The target is a bacterial DUF5655 domain-containing protein.

Target sequence: MTADELMFFSPMPDALPLYEILCDRLRAECPDTILKVQQSQITFKARYGFAFVSLRRMKGCPEVFMIVSFSLSHRLESPRIALAVEPYPGRWTHHMIISEMGQIDDELLDWLREAHDFALTK

Starting minibinder sequence: QPKRISVETFLSGPFAHLREAFLKTFGGRESVTYQQVYDWAEENIDAEKVLAMLQAFEEYIDDLEDAQ

The predicted pose of the binder on its target:
């Protein structure tokens, strides 16, 4: 855990355990992942950014949460996706509200691995 | 010193579709700070789309900085 990561979570330190589990699992699945702390998000990057963590509150967020986002070339249909938008053509960004450790599961990691593979083809 | 992006560089990236709205605020300027882009997006992009737009913007400026 870098100082920049700790600083990013200063508005919501109780979300850190969720982030740590996600980060550990994602790096195990995608060991080439580079992490970059930015102003509005933490970016998981292969060649390009493929997954993101944000503390921006969305409709439906409980008191303690993090938003996990990932980009694919297509829109997923799943009740776990709180919002899917296309910020520019060919990129579908999906937002999930993560508030419990059990939500960081194999299905999420499969989606993040798919996003990682999509970023490598850009 | 706060980091800046030229108006031309912002509009030549993935955000060309935002040209009219962006220039309504920043027309006549050569460059703007990253914070000015964030503040503009909060005021001008639909609430449900703004997070994805900011994620795309931060990816874009990261790519520009890596190319320097």
């Amino acid at each position: 855990m870098t100082a920049d990561e700790l600083m990013f979570f200063s508005p919501m330190p109780d979300a850190l355990p969720l982030y740590e589990i996600l980060c550990d699992r994602l790096r195990a699945e995608c060991p080439d992942t580079i992490l970059k702390v930015q102003q509005s998000q933490i970016t998981f990057k292969a060649r390009y950014g493929f997954a993101f963590v944000s503390l921006r509150r969305m409709k439906g967020c409980p008191e303690v949460f993090m938003i996990v986002s990932f980009s694919l070339s297509h829109r997923l249909e799943s009740p776990r996706i709180a919002l899917a938008v296309e910020p520019y053509p060919g990129r579908w960004t999906h937002h999930m509200i993560i508030s419990e450790m059990g939500q960081i599961d194999d299905e999420l990691l499969d989606w993040l691995r798919e996003a990682h593979d999509f970023a490598l083809t850009k | 010193q706060p980091k800046r992006i030229s108006v031309e560089t912002f509009l030549s990236g993935p955000f060309a579709h935002l040209r009219e709205a962006f220039l309504k605020t920043f027309g006549g300027r050569e460059s703007v700070t990253y914070q000015q882009v964030y503040d503009w997006a909060e005021e001008n992009i639909d609430a449900e789309k703004v997070l994805a737009m900011l994620q795309a913007f931060e990816e874009y400026i990261d790519d520009l900085e890596d190319a320097q």

All structures and outcomes described here are computed predictions about the binding interface, not measurements.

Q: The binder's Pro14 sits in a loop and rests against the target's Tyr88. Is mutating Pro14 to Ile predicted to strengthen binding?

A: No, predicted binding gets far weaker, and the starting design remains the incumbent. The variant cannot be placed on the target with confidence. Proline restricts the backbone and stacks well on aromatic rings, so the loop may depend on it for both shape and contact.

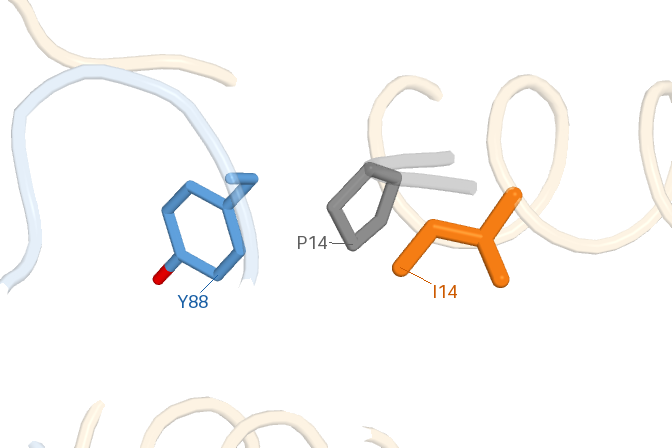
Pro14 to Ile near the target's Tyr88, with the variant laid onto the earlier pose, the old side chain gray, the new one orange and the target residue blue. Each close-up shows one of several predicted models, with close polar atoms joined by dashes; the text counts only contacts that most of the models share.

Q: Ala56, on the binder's fourth helix, lies against the target's Pro87 and Tyr88. Should Ala56 to Trp be considered a predicted gain-of-binding variant?

A: No, it is predicted to lose a great deal of binding. No reliable complex emerges. Alanine lets a helix approach a surface closely, and there is probably no room for tryptophan against this target loop.

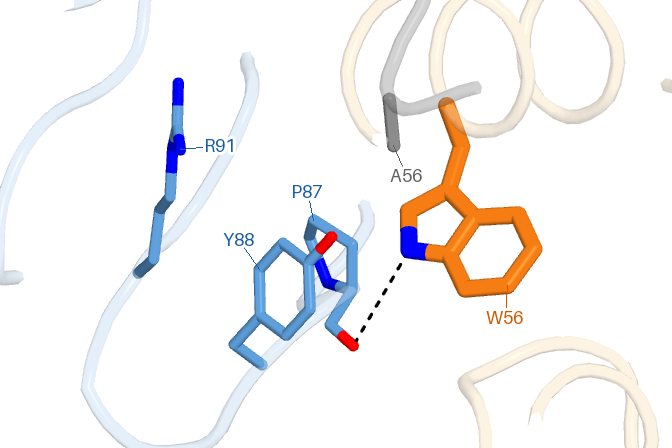
Ala56 to Trp, with the target's Pro87, Tyr88 and Arg91.

Q: Is it true that Pro14 to Met, at the binder's loop contact with target Tyr88, would leave predicted binding unaffected?

A: No, predicted binding would drop sharply. The binder's placement is again uncertain. Neither branched isoleucine nor flexible methionine substitutes for proline, which suggests that its ring matters more than hydrophobicity alone.

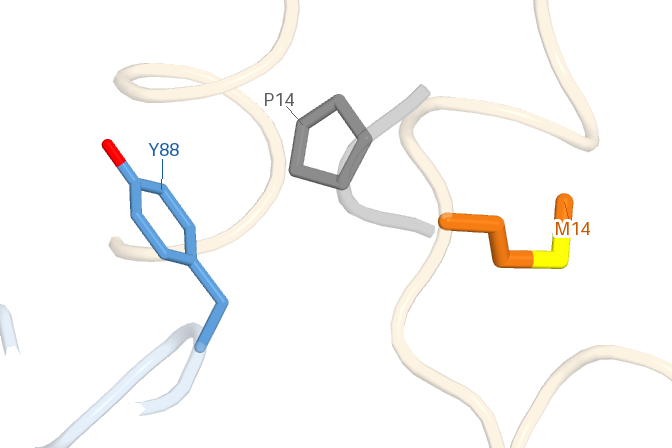
Pro14 to Met beside the target's Tyr88, with the variant laid onto the earlier pose.

Q: The binder's Ala52, in the fourth helix, nestles among the target's Val85, Pro87 and Thr93. Is the Ala52 to Ile variant predicted to be the better binder here?

A: No, it is predicted worse, and it has no dependable bound arrangement. Isoleucine suits these largely nonpolar neighbors chemically, but its branched side chain probably overfills a space that fits a methyl group.

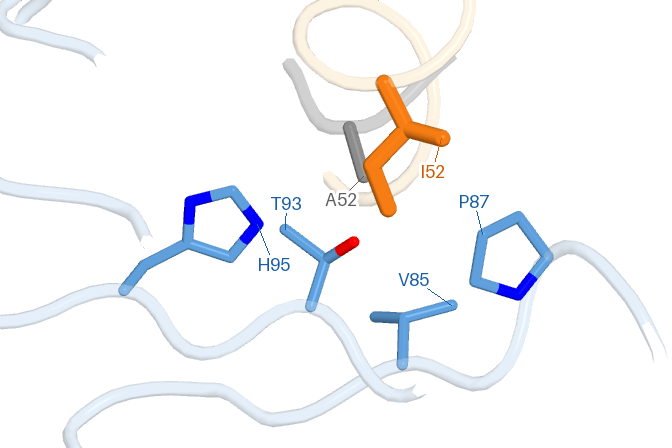
Ala52 to Ile among the target's Val85, Pro87, Thr93 and His95.

Q: Gln55, in the binder's fourth helix, touches the target's Gln41 and Phe52 and hydrogen-bonds to its Ser69. Good or bad for predicted binding: Gln55 to Ile?

A: Good. The design is predicted better and becomes the incumbent. Ile55 gives up the bond to Ser69, still contacts Gln41 and Phe52, and adds a backbone hydrogen bond with Gln41. Elsewhere, binder Leu51 reaches target Ile67, binder Glu58 meets target Gln39, and binder Glu59 hydrogen-bonds to the backbone of target Gly49. A nonpolar side chain may suit the phenylalanine ring better than an amide does, helping the whole helix settle.

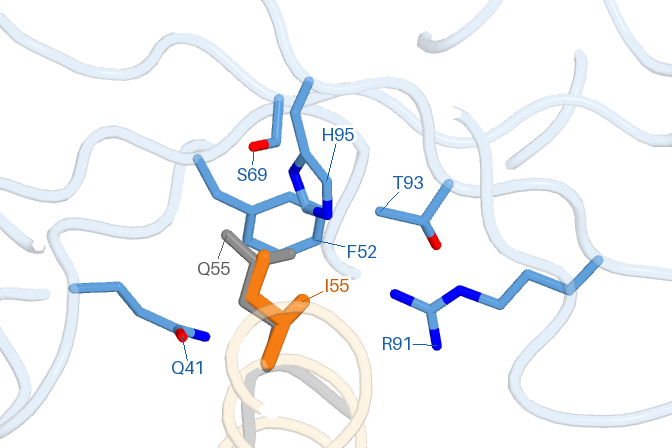
Gln55 to Ile, with the target's Gln41, Phe52, Ser69, Arg91, Thr93 and His95.

Q: Farther along that helix, the binder's Asp62 leans on target Lys36 and forms salt bridges with it and target Lys45. With Asp62 to Glu, is modelled binding tightened or loosened?

A: Loosened, by the look of the prediction. Glu62 keeps the bridge to Lys45 but loses Lys36. Binder Leu51 also parts from target Arg56 and Ile67, and binder Ile55 loses its backbone bond with target Gln41. Since the charge is unchanged, the extra length is the likely cause.

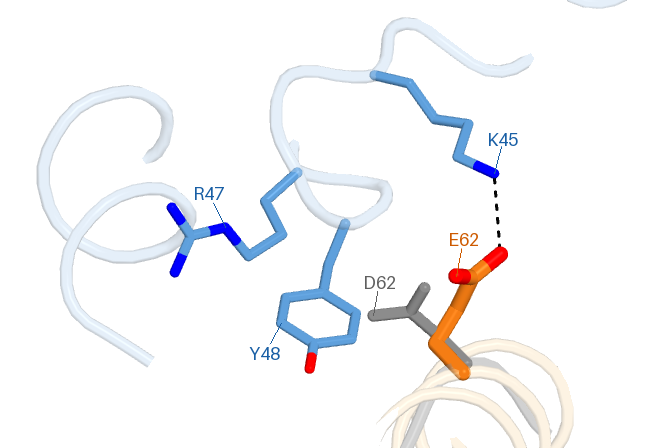
Asp62 to Glu near the target's Lys45, Arg47 and Tyr48, with the old binder laid onto the new pose.

Q: Near the end of the fourth helix, the binder's Asp66 makes a salt bridge with target Lys45. Is Asp66 to Phe expected to strengthen binding?

A: No, binding is expected to get weaker. Phe66 only grazes target Arg47. Binder Glu58 gains a hydrogen bond to target Gln38, and binder Glu59 gains contacts with target Tyr48 and Tyr88, but the binder's Leu51 and Ile55 suffer the same losses as in the previous design. The ring apparently finds nothing to replace the charge pair.

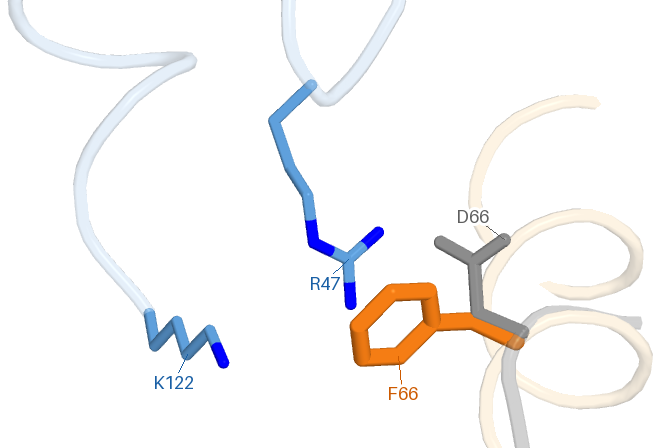
Asp66 to Phe near the target's Arg47 and Lys122, with the old binder laid onto the new pose.

Q: The incumbent's Ile55 sits against target Gln41 and Phe52, with a backbone hydrogen bond to Gln41. Should Ile55 to His be considered a predicted gain-of-binding variant?

A: No, it loses binding in the prediction. His55 retains only the Phe52 contact, and the contacts that binder Glu58 and Glu59 gained with isoleucine disappear. Both histidine and glutamine trail isoleucine, which points to a preference for an aliphatic side chain over a polar one.

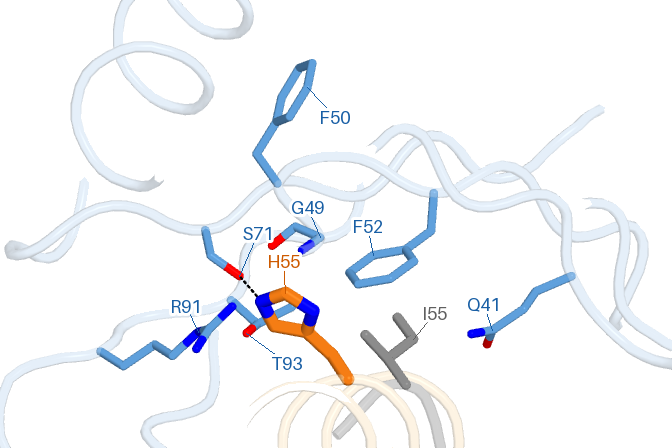
Ile55 to His, with the target's Gln41, Gly49, Phe50, Phe52, Ser71, Arg91 and Thr93.

Q: Leu51, in the binder's fourth helix, fits among the target's Ser54, Arg56, Ile67 and His95. Is it true that Leu51 to Lys would leave computed binding unaffected?

A: No, computed binding would drop steeply. The binder has no trustworthy position on the target. Lysine would put a positive charge into a partly nonpolar patch beside Arg56, probably adding repulsion to the cost of shedding water.

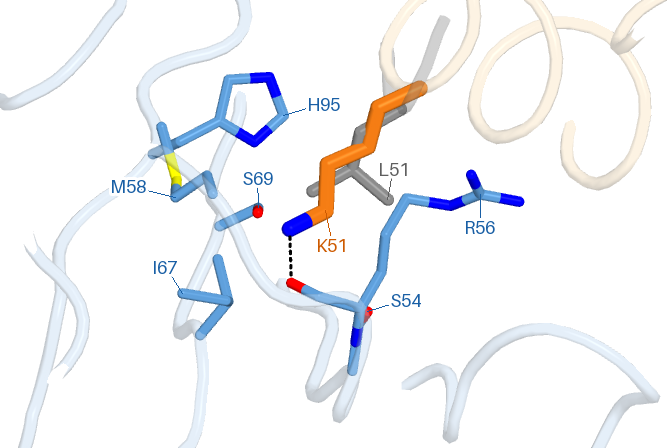
Leu51 to Lys, with the target's Ser54, Arg56, Met58, Ile67, Ser69 and His95.

Q: From the third helix, the binder's Glu42 forms a salt bridge with target Arg56. Is the Glu42 to Gln variant predicted to be the better binder here?

A: No, it is predicted far worse. Gln42 hardly reaches Arg56, and the contacts of binder Glu58 with target Gln39 and binder Glu59 with target Gly49 vanish, as does the backbone bond at binder Ile55. Glutamine is nearly the size of glutamate, so the missing charge is the likely reason.

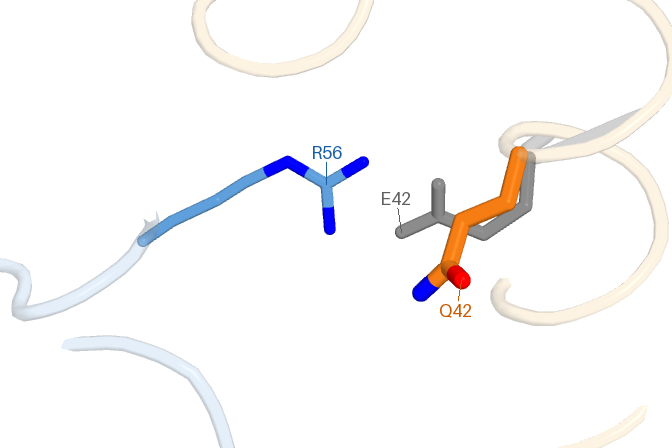
Glu42 to Gln beside the target's Arg56.

Q: The binder's Asp62 still pairs with the charges of target Lys36 and Lys45. Good or bad for predicted binding: Asp62 to Ser?

A: Good. Predicted binding improves, and the new incumbent carries Ser62 along with Ile55. Serine hydrogen-bonds to the same lysines in place of the salt bridges. With longer glutamate worse and shorter serine better, fit seems to matter more here than charge.

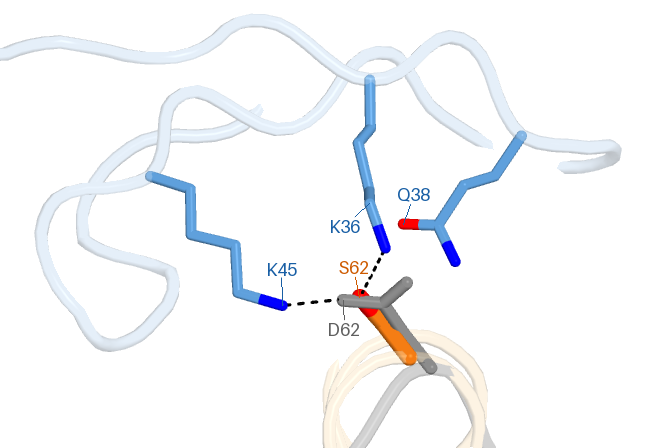
Asp62 to Ser, with the target's Lys36, Gln38 and Lys45.

Q: In this incumbent, binder Asp66 forms salt bridges with target Lys36 and Lys45. With Asp66 to Ile, is predicted binding tightened or loosened?

A: Greatly loosened, going by the model. Ile66 rests on target Tyr48 and leaves the lysines behind. Binder Ile55 loses its backbone bond with target Gln41, while binder Glu58 loses one with target Gln38 and its packing against target Ser40. As with phenylalanine, a nonpolar side chain seems a poor trade for an acid near these lysines.

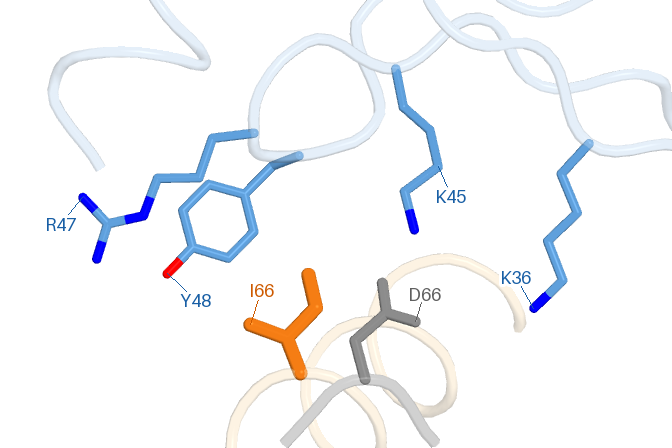
Asp66 to Ile, with the target's Lys36, Lys45, Arg47 and Tyr48.

Q: Met53, in the binder's fourth helix, has no consistent contact with the target. Does Met53 to Phe strengthen binding in the prediction?

A: Yes, it strengthens predicted binding, and Phe53 joins Ile55 and Ser62 in the incumbent. The ring only brushes target Pro87, which hardly explains the gain. Binder His17 now lies against target Tyr88, however, so the benefit may be indirect, through packing within the binder.

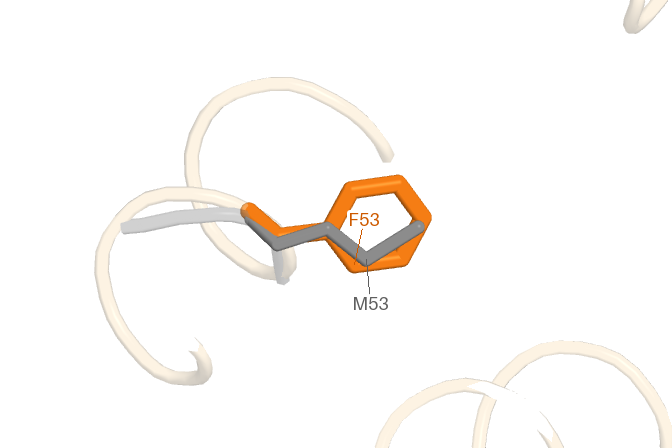
Met53 to Phe, with no target residue near enough to be drawn.

Q: His17, in the binder's second helix, touches target Tyr88 and hydrogen-bonds to the backbone of target Pro87. Should His17 to Met be considered a predicted gain-of-binding variant?

A: No, the mutation is about neutral for predicted binding, and the incumbent keeps His17. Met17 makes no lasting contact with the target. The histidine's contacts therefore seem to contribute little, which also casts doubt on them as the explanation for the gain from Phe53.

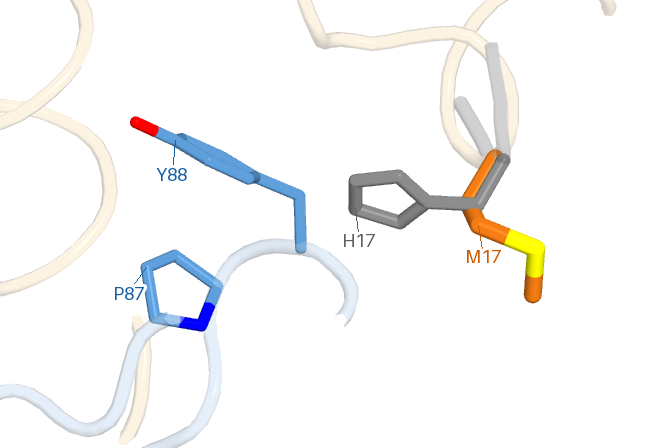
His17 to Met near the target's Pro87 and Tyr88.

Q: Binder Ala52 remains tucked against target Val85, Pro87 and Thr93. Is it true that Ala52 to Phe would leave modelled binding unaffected?

A: No, modelled binding would fall a long way. The binder shifts, and the new ring lands on target Met58, Leu83 and His95. Binder Pro14 moves from target Tyr88 to Pro87, binder His17 loses hold of that loop, and binder Tyr34 picks up target Gln38 and Gln41. Together with the isoleucine result, this suggests that the original arrangement has room for only a small residue here.

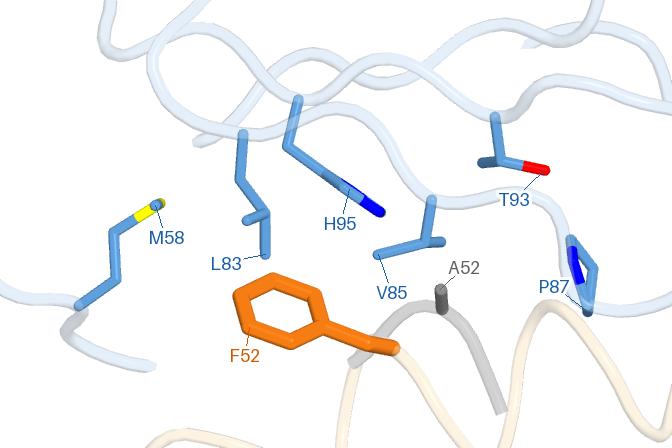
Ala52 to Phe, with the target's Met58, Leu83, Val85, Pro87, Thr93 and His95.

Q: Glu59, in the binder's fourth helix, forms salt bridges with target Arg91 and Lys122. Is the Glu59 to Tyr variant predicted to be the better binder here?

A: No, it is predicted much worse. The prediction offers no convincing complex from which to read contacts. Tyrosine removes the negative charge and adds bulk, and either change could be responsible.

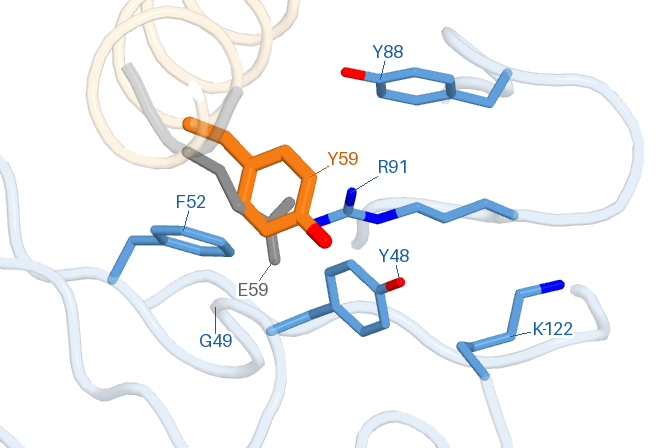
Glu59 to Tyr, with the target's Tyr48, Gly49, Phe52, Tyr88, Arg91 and Lys122.

The best design overall combines Gln55 to Ile, Asp62 to Ser and Met53 to Phe. It is predicted to bind far better than the start, and its interface is modelled with confidence.

Final sequence: QPKRISVETFLSGPFAHLREAFLKTFGGRESVTYQQVYDWAEENIDAEKVLAFLIAFEEYISDLEDAQ

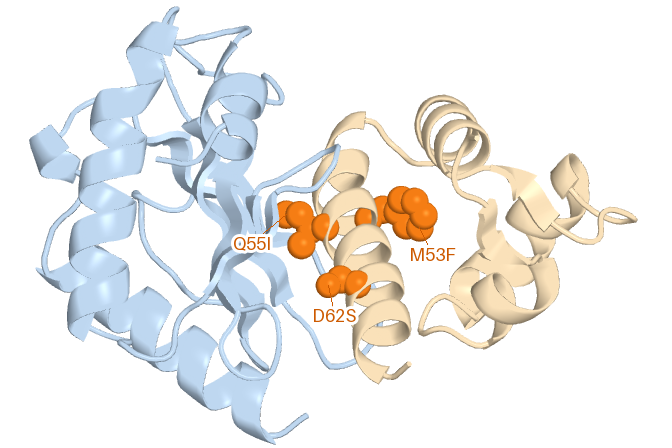
The whole final complex, with the target pale blue, the binder pale orange and the side chains that differ from the start as orange spheres.

The predictions favor a binder whose fourth helix carries most of the interface through a closely fitted nonpolar center. That means leucine at binder position 51 against target Ile67 and His95, isoleucine at 55 against target Phe52, and alanines at 52 and 56 facing the target surface around Pro87 and Tyr88. They also favor proline at binder position 14 and, for less clear reasons, phenylalanine at 53, while position 17 accepts histidine or methionine.

Around this center, the predictions favor acids that meet the target's positive charges: binder Glu42 for target Arg56, binder Glu59 for target Arg91 and Lys122, and binder Asp66 for target Lys45. Binder position 62 is the exception, where a small hydrogen-bonding serine does better than either acid. The binder changes they disfavor are replacing Pro14, adding bulk at 52 or 56, putting a positive charge at 51 or a polar side chain at 55, lengthening the side chain at 62, and removing the acid at 42, 59 or 66.